A nanobody against a TfoX/Sxy family protein

The surface covered by this nanobody is a patch of strands and loops on a TfoX/Sxy family protein from Xanthomonadales. It combines aromatic side chains, positively charged residues and backbone groups available for hydrogen bonding. All structures and binding effects described here are computed rather than measured.

The target sequence is: MTQGRASKTNLASEYVAYIADQLSAHREVQVKRFFGGVALLANNIQFAIIMKDTLYFCVHPDNRQHYLDRGMGPFTYQTAKGTVSVQRYYEVPADILEDSEILASWMDIAMVDARQ

The starting nanobody sequence is: DVQLVESGGGLVQPGGSLRLSCAASGRDVDEYVMGWFRQAPGKEREFVVAINWEESQQDAVSLEGRFTISRDNAKNTVYLQINSLRPEDTAVYYCASQDPNSLRDVNPPSYWDYWGQGTLVTVSS

In silico complex, binder last:
């Protein structure tokens, strides 16, 4: 709503606003710039990033299979030497985004995983 | 194996500008997150600015955009441009790199793998 100021920091996309709103129903979420996207923080812990309108949660290797079972993969980017896969962040499945109780559960796990 | 060497520090007047350099070896500056921290006397080391593989910059909110990072891939070097210098900018400035596979919060110094030895910037009062 008024999280942005006179500088164009009020969310660059409707997607970021939507995700922040969905997660804030469960816990207070801070949205901050993070390079070319945003980071999402709760209790000062960066548990998620949004890059190119895609939400990724922090995932410890012990919890990675839940994402893999749903066909989700890690955040990736391209360099001159090839594709880099960022195993710390996995894409959140779209069906999870639409179920507030399951989303809240995955968010809580991501907050624990982010501490590790 | 990884070495980061800062240079360009010195004595400057308030309101002036200064450019610091960080020459890297053992890591390509365009494939890692590169950043600058500073440590004022009696203070903890604090984040200043970082640049990622896509030249996207992340800066500390409290520094009001007076600090700009850039890189020259051919020289494997990153730069810190400091504008509108104030006496409170007096500090040792450190270059650092972070493994992109972790892609963690930039603010905690403990999330950065390699550090230079620092270069002193003194802003006269």
């Amino acid at each position: 709503m008024t999280q942005g100021r006179a500088s164009k920091t009020n969310l660059a996309s409707e997607y970021v606003a939507y995700i922040a709103d969905q997660l804030s129903a469960h816990r207070e979420v801070q949205v901050k710039r993070f390079f070319g996207g945003v980071a999402l923080l709760a209790n000062n812990i960066q548990f998620a990033i949004i890059m190119k309108d895609t939400l990724y949660f922090c995932v410890h290797p012990d919890n990675r299979q839940h994402y893999l079972d749903r066909g989700m993969g890690p955040f990736t980017y391209q360099t001159a030497k090839g594709t880099v896969s960022v195993q710390r962040y996995y894409e959140v499945p779209a069906d999870i985004l639409e179920d507030s109780e399951i989303l809240a559960s995955w968010m809580d796990i991501a907050m624990v995983d982010a501490r590790q | 194996d990884v070495q980061l060497v800062e240079s360009g520090g010195g004595l400057v007047q308030p309101g002036g500008s200064l450019r610091l350099s960080c020459a890297a070896s053992g890591r390509d500056v365009d494939e890692y997150v590169m950043g600058w921290f500073r440590q004022a006397p009696g203070k903890e080391r604090e984040f200043v600015v970082a640049i990622n593989w896509e030249e996207s910059q992340q800066d500390a909110v409290s520094l009001e955009g007076r600090f700009t990072i850039s890189r020259d891939n051919a020289k494997n070097t990153v730069y810190l441009q400091i504008n509108s210098l104030r006496p409170e900018d007096t500090a040792v400035y450190y270059c650092a790199s972070q493994d992109p596979n972790s892609l963690r919060d930039v603010n905690p110094p403990s999330y950065w793998d390699y550090w230079g030895q620092g270069t002193l910037v003194t802003v006269s009062s």

Numbering is sequential along each chain and follows no antibody scheme. At the start, the binder's CDR1 loop pairs acidic residues with target Lys81, CDR2 lies mainly along target Arg33 to Gly36, and CDR3 reaches target Phe34, Phe75, Tyr77 and their neighbours. All three loops touch target Phe35. Every replacement is made in the binder, on the best design so far.

The first mutant, Glu31→Asp in CDR1, is predicted to be roughly affinity-neutral. The shorter acid keeps the salt bridge to target Lys81 and trades packing against that lysine for a backbone hydrogen bond to target Tyr77. Elsewhere, binder Asp59 loses its salt bridge to target Arg33. Gains and losses appear to balance, and glutamate stays.

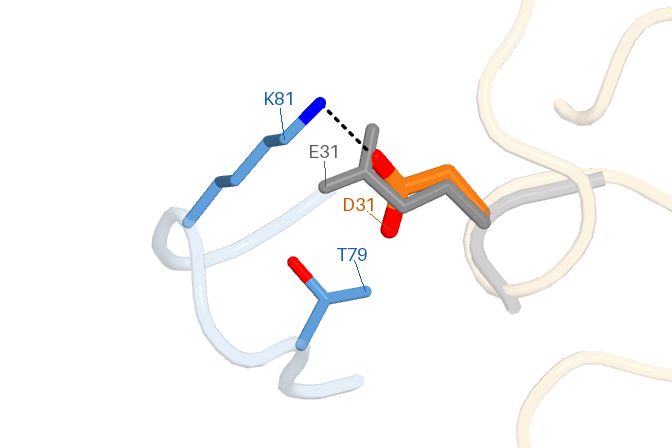
Glu31→Asp beside target Thr79 and Lys81, with the old side chain in gray, the new one in orange and target residues in blue. Only one of the repeated predictions is pictured each time, with dashes for its possible hydrogen bonds; the text follows the consensus of the predictions, so the two can differ.

With Gln57→Thr in CDR2, predicted binding improves. Both residues hydrogen-bond through their backbone to target Arg33, so the contacts do not explain the gain. Threonine branches close to the main chain and may favor a suitably extended conformation. The replacement is carried forward.

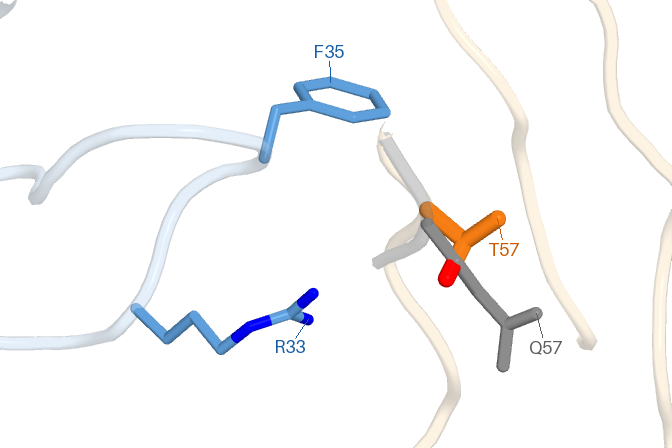
Gln57→Thr near target Arg33 and Phe35.

The complex bearing Asn101→Arg in CDR3 is expected to be about as tight as that of the best design so far. Either side chain only grazes the target from Val84 to Arg88, so the added length and charge find no evident partner. Asparagine is retained.

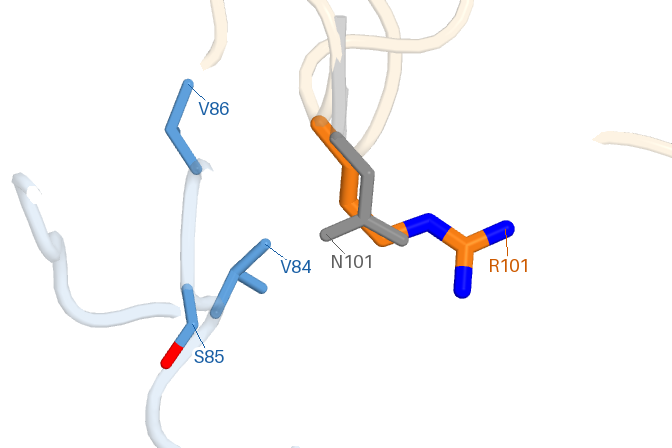
Asn101→Arg alongside target Val84, Ser85 and Val86.

For Leu103→Met in CDR3, the prediction is a decline in affinity. Leucine nestles among target Phe34, Phe75, Val86 and Tyr89, with a backbone hydrogen bond to the tyrosine. Methionine adds a backbone bond to target Gln46 but loses Phe34, while binder Trp53 parts from target Phe75. Branched leucine probably fills this hydrophobic site better than a flexible, unbranched chain, and it stays.

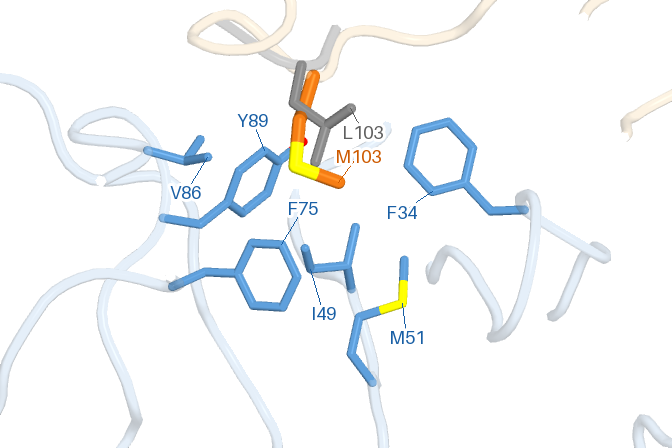
Leu103→Met among target Phe34, Ile49, Met51, Phe75, Val86 and Tyr89.

With Ala50→Lys and Asn52→His in CDR2, the binder is predicted to fall far short of the best design so far. Both original residues rest against target Phe35, whereas the mutant cannot be placed reliably on the target. Larger side chains may crowd the ring, although neither replacement can be blamed alone. Both are dropped.

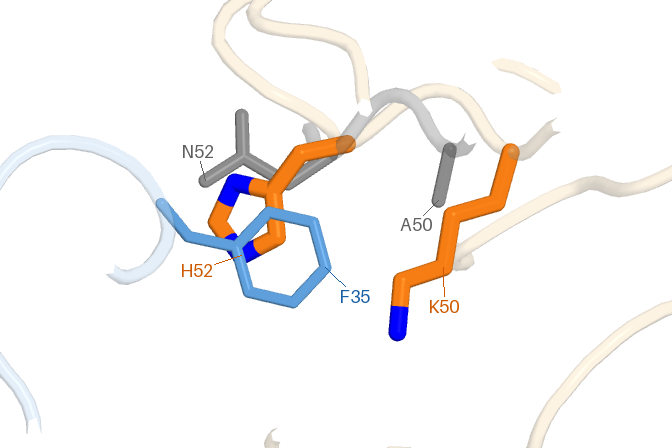
Ala50→Lys and Asn52→His around target Phe35.

When Ser56→Phe in CDR2 accompanies Leu103→Met, modelled binding deteriorates. Serine touches target Phe35 and hydrogen-bonds to the backbone of target Gly36. Phenylalanine lies against both residues but has no hydroxyl to make that bond. Met103 again loses target Phe34, and binder Trp53 loses target Phe75. Since methionine is unfavorable by itself, the effect of the phenylalanine remains uncertain. Neither is kept.

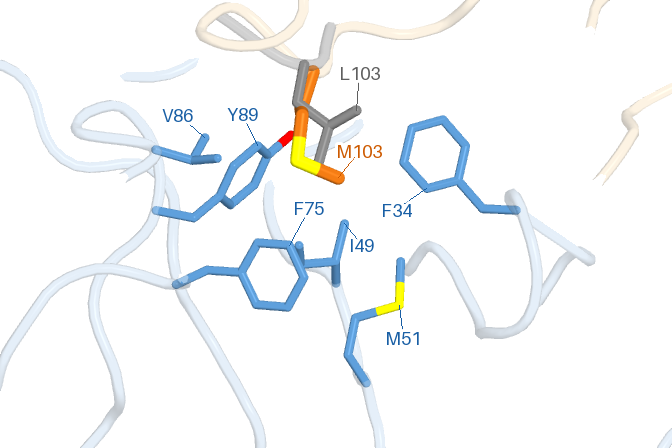
Leu103→Met, from the paired mutant, with target Phe34, Phe75, Val86 and Tyr89.

The complex bearing Glu31→Lys is expected to be looser than that of the best design so far. Both residues contact target Thr79 and Lys81 and make a backbone hydrogen bond to target Tyr77. With contacts unchanged, the likely cause is the positive charge now placed beside the target's lysine, which fits the earlier tolerance of aspartate. Glutamate remains.

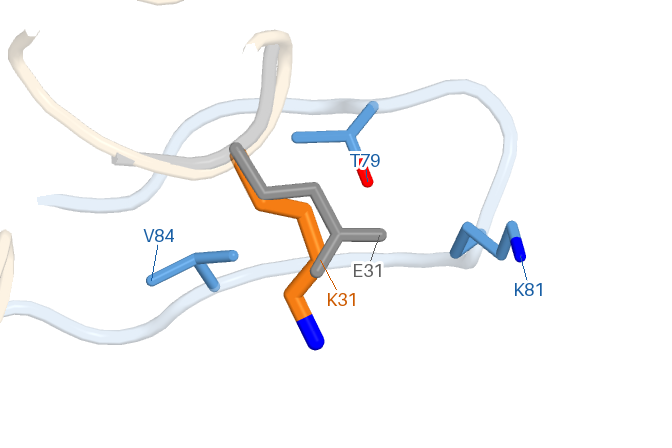
Glu31→Lys near target Thr79, Lys81 and Val84.

For Thr57→Asn, computed affinity declines. The backbone hydrogen bond to target Arg33 persists, so the contacts again offer no explanation. Asparagine, like the original glutamine, lacks a branch at the beta carbon, consistent with a conformational role for threonine, which is retained.

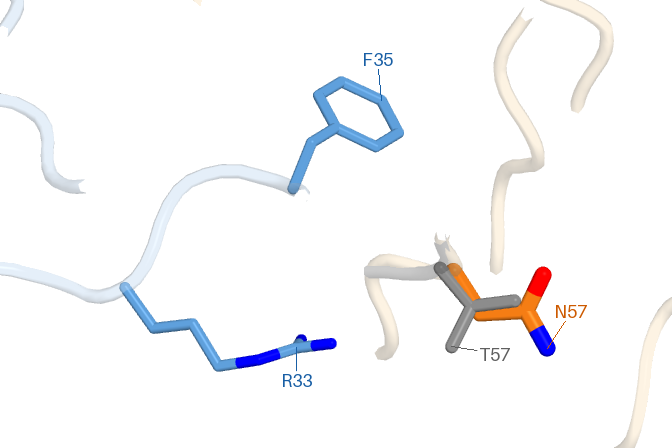
Thr57→Asn beside target Arg33 and Phe35.

With Ala50→Pro and Asn101→Lys in place, the binder is predicted to underperform the best design so far. Proline maintains the contact with target Phe35, and Lys101 gains a main-chain hydrogen bond to the backbone of target Gln87. However, binder Ser56 loses its hold on target Phe35 and Gly36, and binder Thr57 its bond to target Arg33. Proline's constrained backbone may distort CDR2, though this mutant does not isolate it. The pair is discarded.

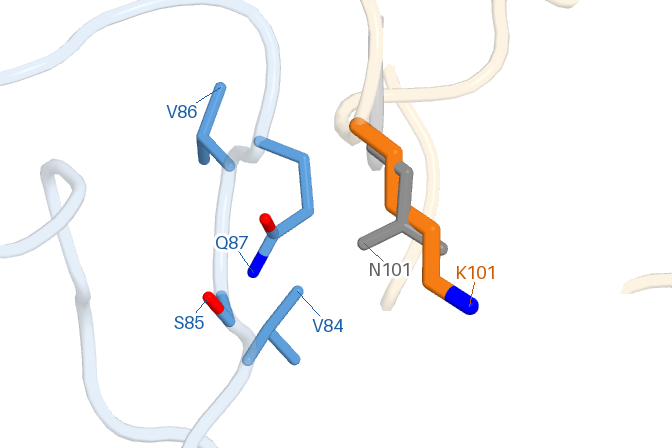
Asn101→Lys along target Val84, Ser85, Val86 and Gln87.

For the mutant combining Gln58→Asn in CDR2 with Asn101→Arg, binding is predicted to improve. The shorter amide preserves hydrogen bonding to the backbone of target Arg33 and Phe35, along with packing against target Phe34 and Phe35. Arg101 now leans on target Val84. Because arginine alone makes little difference, the gain probably comes from Asn58 or from the combination. Both are carried forward.

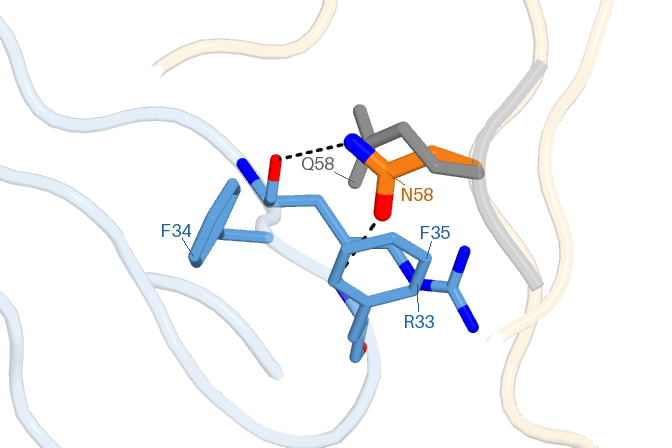
Gln58→Asn beside target Arg33, Phe34 and Phe35.

The complex bearing Arg104→Pro in CDR3 is modelled as looser than that of the best design so far. Arginine lies against target Arg88, despite their like charges, and hydrogen-bonds to the backbone of target Gln116. Proline gives up these contacts and merely brushes target Phe34 and Gln46. Binder Asn58 also loses its bond to target Arg33. Arginine's reach seems to outweigh the repulsion, and it stays.

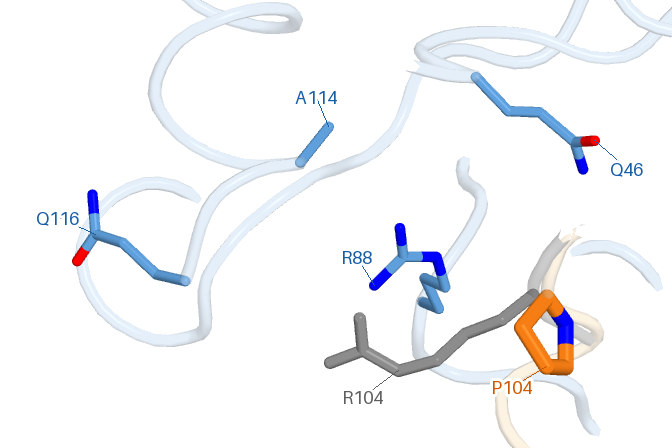
Arg104→Pro with target Gln46, Arg88, Ala114 and Gln116.

For Glu31→Asn together with Asn58→Phe, the prediction is a steep decline in affinity. Beforehand, Glu31 touches target Thr79 and Lys81, and Asn58 bonds to the target backbone. Afterward, no dependable bound arrangement emerges. A bulky ring cannot supply an amide's hydrogen bonds, which is a plausible cause, but the lost charge at position 31 may contribute. Neither replacement is kept.

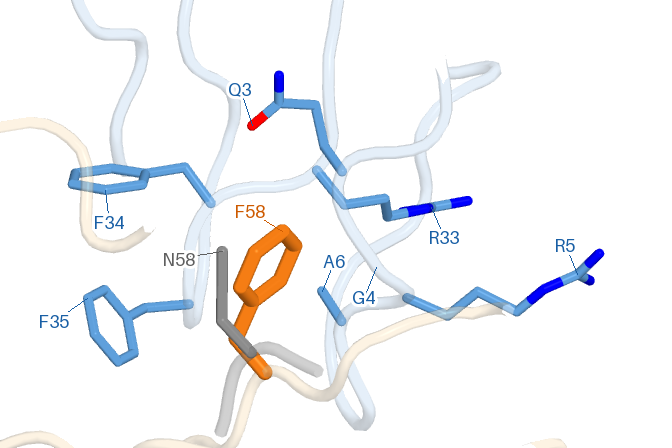
Asn58→Phe near target Arg33 to Phe35 and Gln3 to Ala6.

With Val33→Ile in CDR1, the binder is predicted to outperform the best design so far. Both side chains meet target Phe35, and isoleucine's extra carbon may fill the space beside the ring more completely. Meanwhile, binder Glu31 regains its salt bridge to target Lys81 while leaving target Thr79, and binder Thr57 loses its bond to target Arg33. Isoleucine is carried forward.

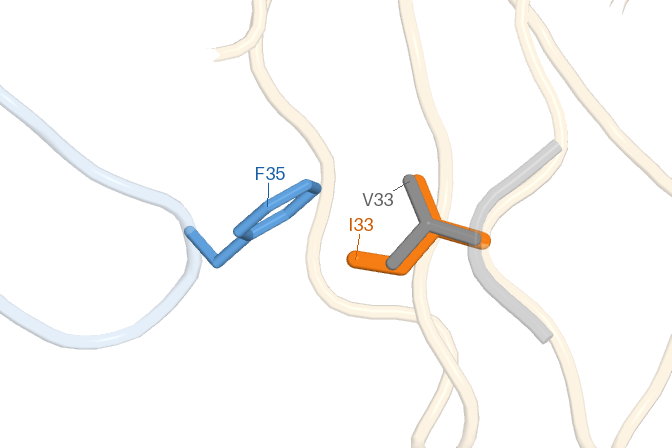
Val33→Ile next to target Phe35.

When Glu31→Asp is combined with the reversion Arg101→Asn, predicted binding deteriorates. Aspartate preserves both the packing and the salt bridge with target Lys81, whereas asparagine gives up arginine's close contact with target Val84. That loss is a possible cause, but each exchange was about neutral alone in an earlier design, so context appears to matter. Glu31 and Arg101 remain.

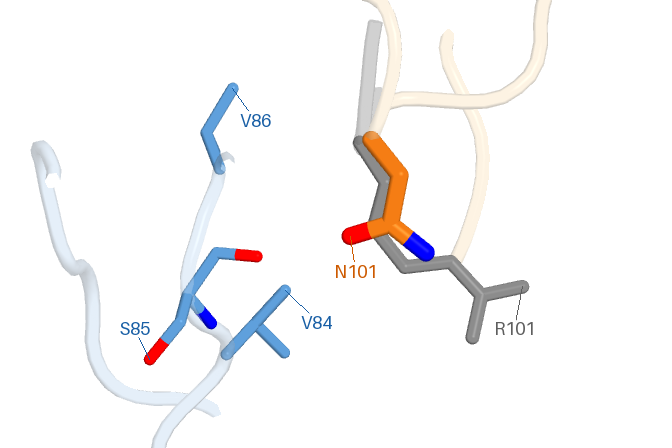
Arg101→Asn alongside target Val84, Ser85 and Val86.

The complex bearing Pro100→Leu in CDR3 is expected to be looser than that of the best design so far. Leucine still touches target Tyr77, but neighbouring binder Arg101 slips off target Val84. Proline may therefore serve partly to hold the loop in shape, and it is retained.

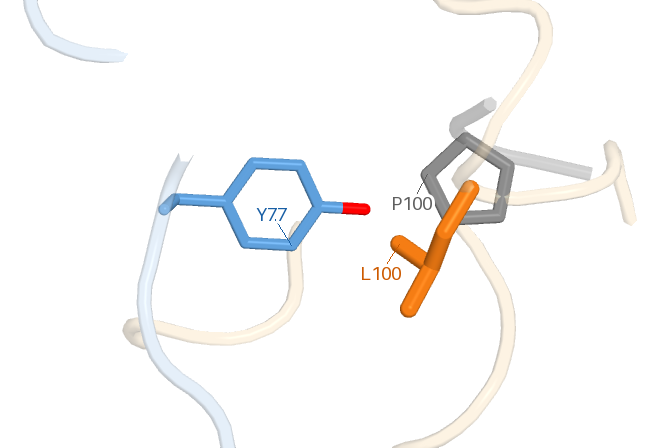
Pro100→Leu beside target Tyr77.

For Tyr32→Gly in CDR1 with Tyr111→Asn in CDR3, computed affinity improves. Neither tyrosine contacts the target steadily, nor does the new asparagine, but Gly32 makes a backbone hydrogen bond to target Tyr77. Binder Pro100 switches from packing against that ring to a backbone hydrogen bond with the same residue, and binder Glu31 leaves target Lys81 for Thr79. Glycine may let the main chain settle closer, although the two replacements are not tested separately. Both are carried forward.

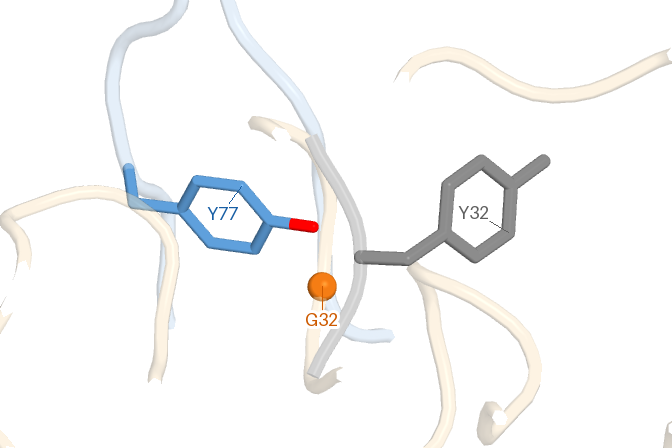
Tyr32→Gly near target Tyr77.

With Asn52→Asp in place, the binder is predicted to roughly match the best design so far. The similarly sized aspartate stays against target Phe35. Binder Glu54 gains a salt bridge to target Lys52, while binder Ser56 loses its hydrogen bond to target Gly36, perhaps an even exchange. Asparagine stays.

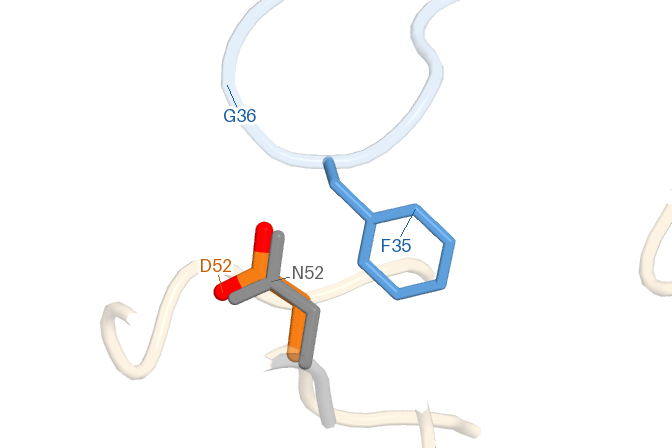
Asn52→Asp beside target Phe35 and Gly36.

For the mutant combining Gly32→Asn and Arg104→Ser, modelled binding deteriorates sharply. Binder positions 32 and 100 lose their backbone hydrogen bonds to target Tyr77, and the short serine only skims target Arg88 and no longer bonds to target Gln116. Renewed packing of binder Glu31, Pro100 and Arg101 against target Lys81, Tyr77 and Val84, respectively, does not appear to compensate. Either replacement could contribute, and both are dropped.

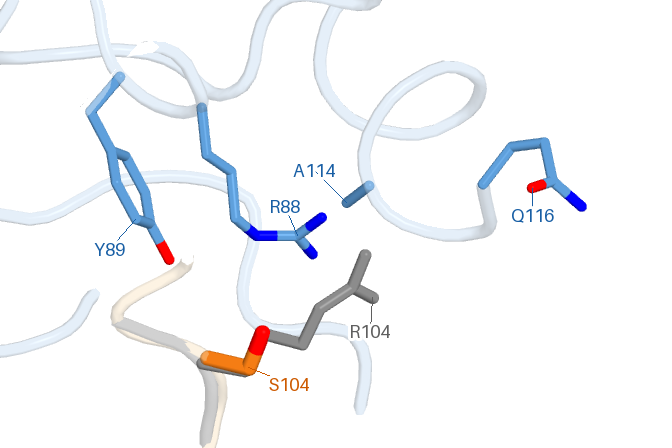
Arg104→Ser with target Arg88, Tyr89, Ala114 and Gln116.

The best design overall carries Tyr32→Gly, Val33→Ile, Gln57→Thr, Gln58→Asn, Asn101→Arg and Tyr111→Asn. It is predicted to bind far better than the starting nanobody, and its interface is modelled with confidence.

Its sequence is: DVQLVESGGGLVQPGGSLRLSCAASGRDVDEGIMGWFRQAPGKEREFVVAINWEESTNDAVSLEGRFTISRDNAKNTVYLQINSLRPEDTAVYYCASQDPRSLRDVNPPSNWDYWGQGTLVTVSS

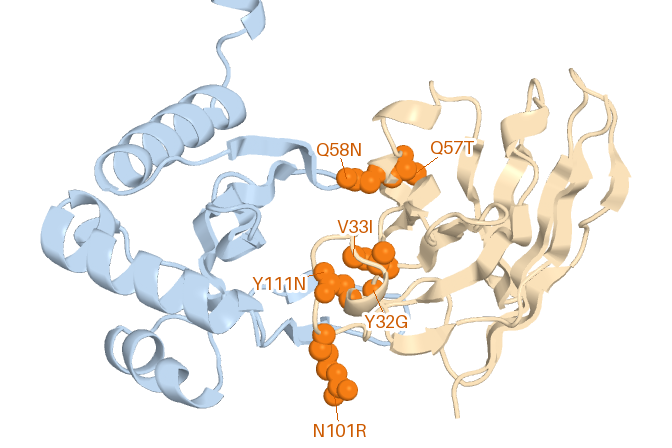
The final complex, with the target in pale blue, the binder in pale orange and side chains that differ from the start as orange spheres.

The predictions favor a binder that surrounds target Phe35 with small and medium side chains: hydrophobic Ile33, Ala50 and Val106, asparagine or aspartate at 52, and polar Ser56 and Asn58, which also bond to the target backbone. Threonine is preferred at binder position 57, possibly for its shape. Branched Leu103 suits the hydrophobic site formed by target Phe34, Phe75, Val86 and Tyr89, while binder Trp53 covers target Phe75 and Tyr77. That tyrosine also engages the backbones of binder Pro100 and Gly32, the glycine being favored in company with Asn111.

At the edges, the favored binder has Asp28 paired with target Lys81, an acid at 31, arginine at 101 in the later designs, and Arg104 reaching target Arg88 and Gln116. The predictions disfavor lysine at binder position 31, asparagine at 57, leucine at 100, methionine at 103 and proline at 104. Less certainly, because the evidence comes from paired replacements, they also argue against proline or bulky side chains at the CDR2 positions around target Phe35, and against giving up Gly32 and Arg104 together.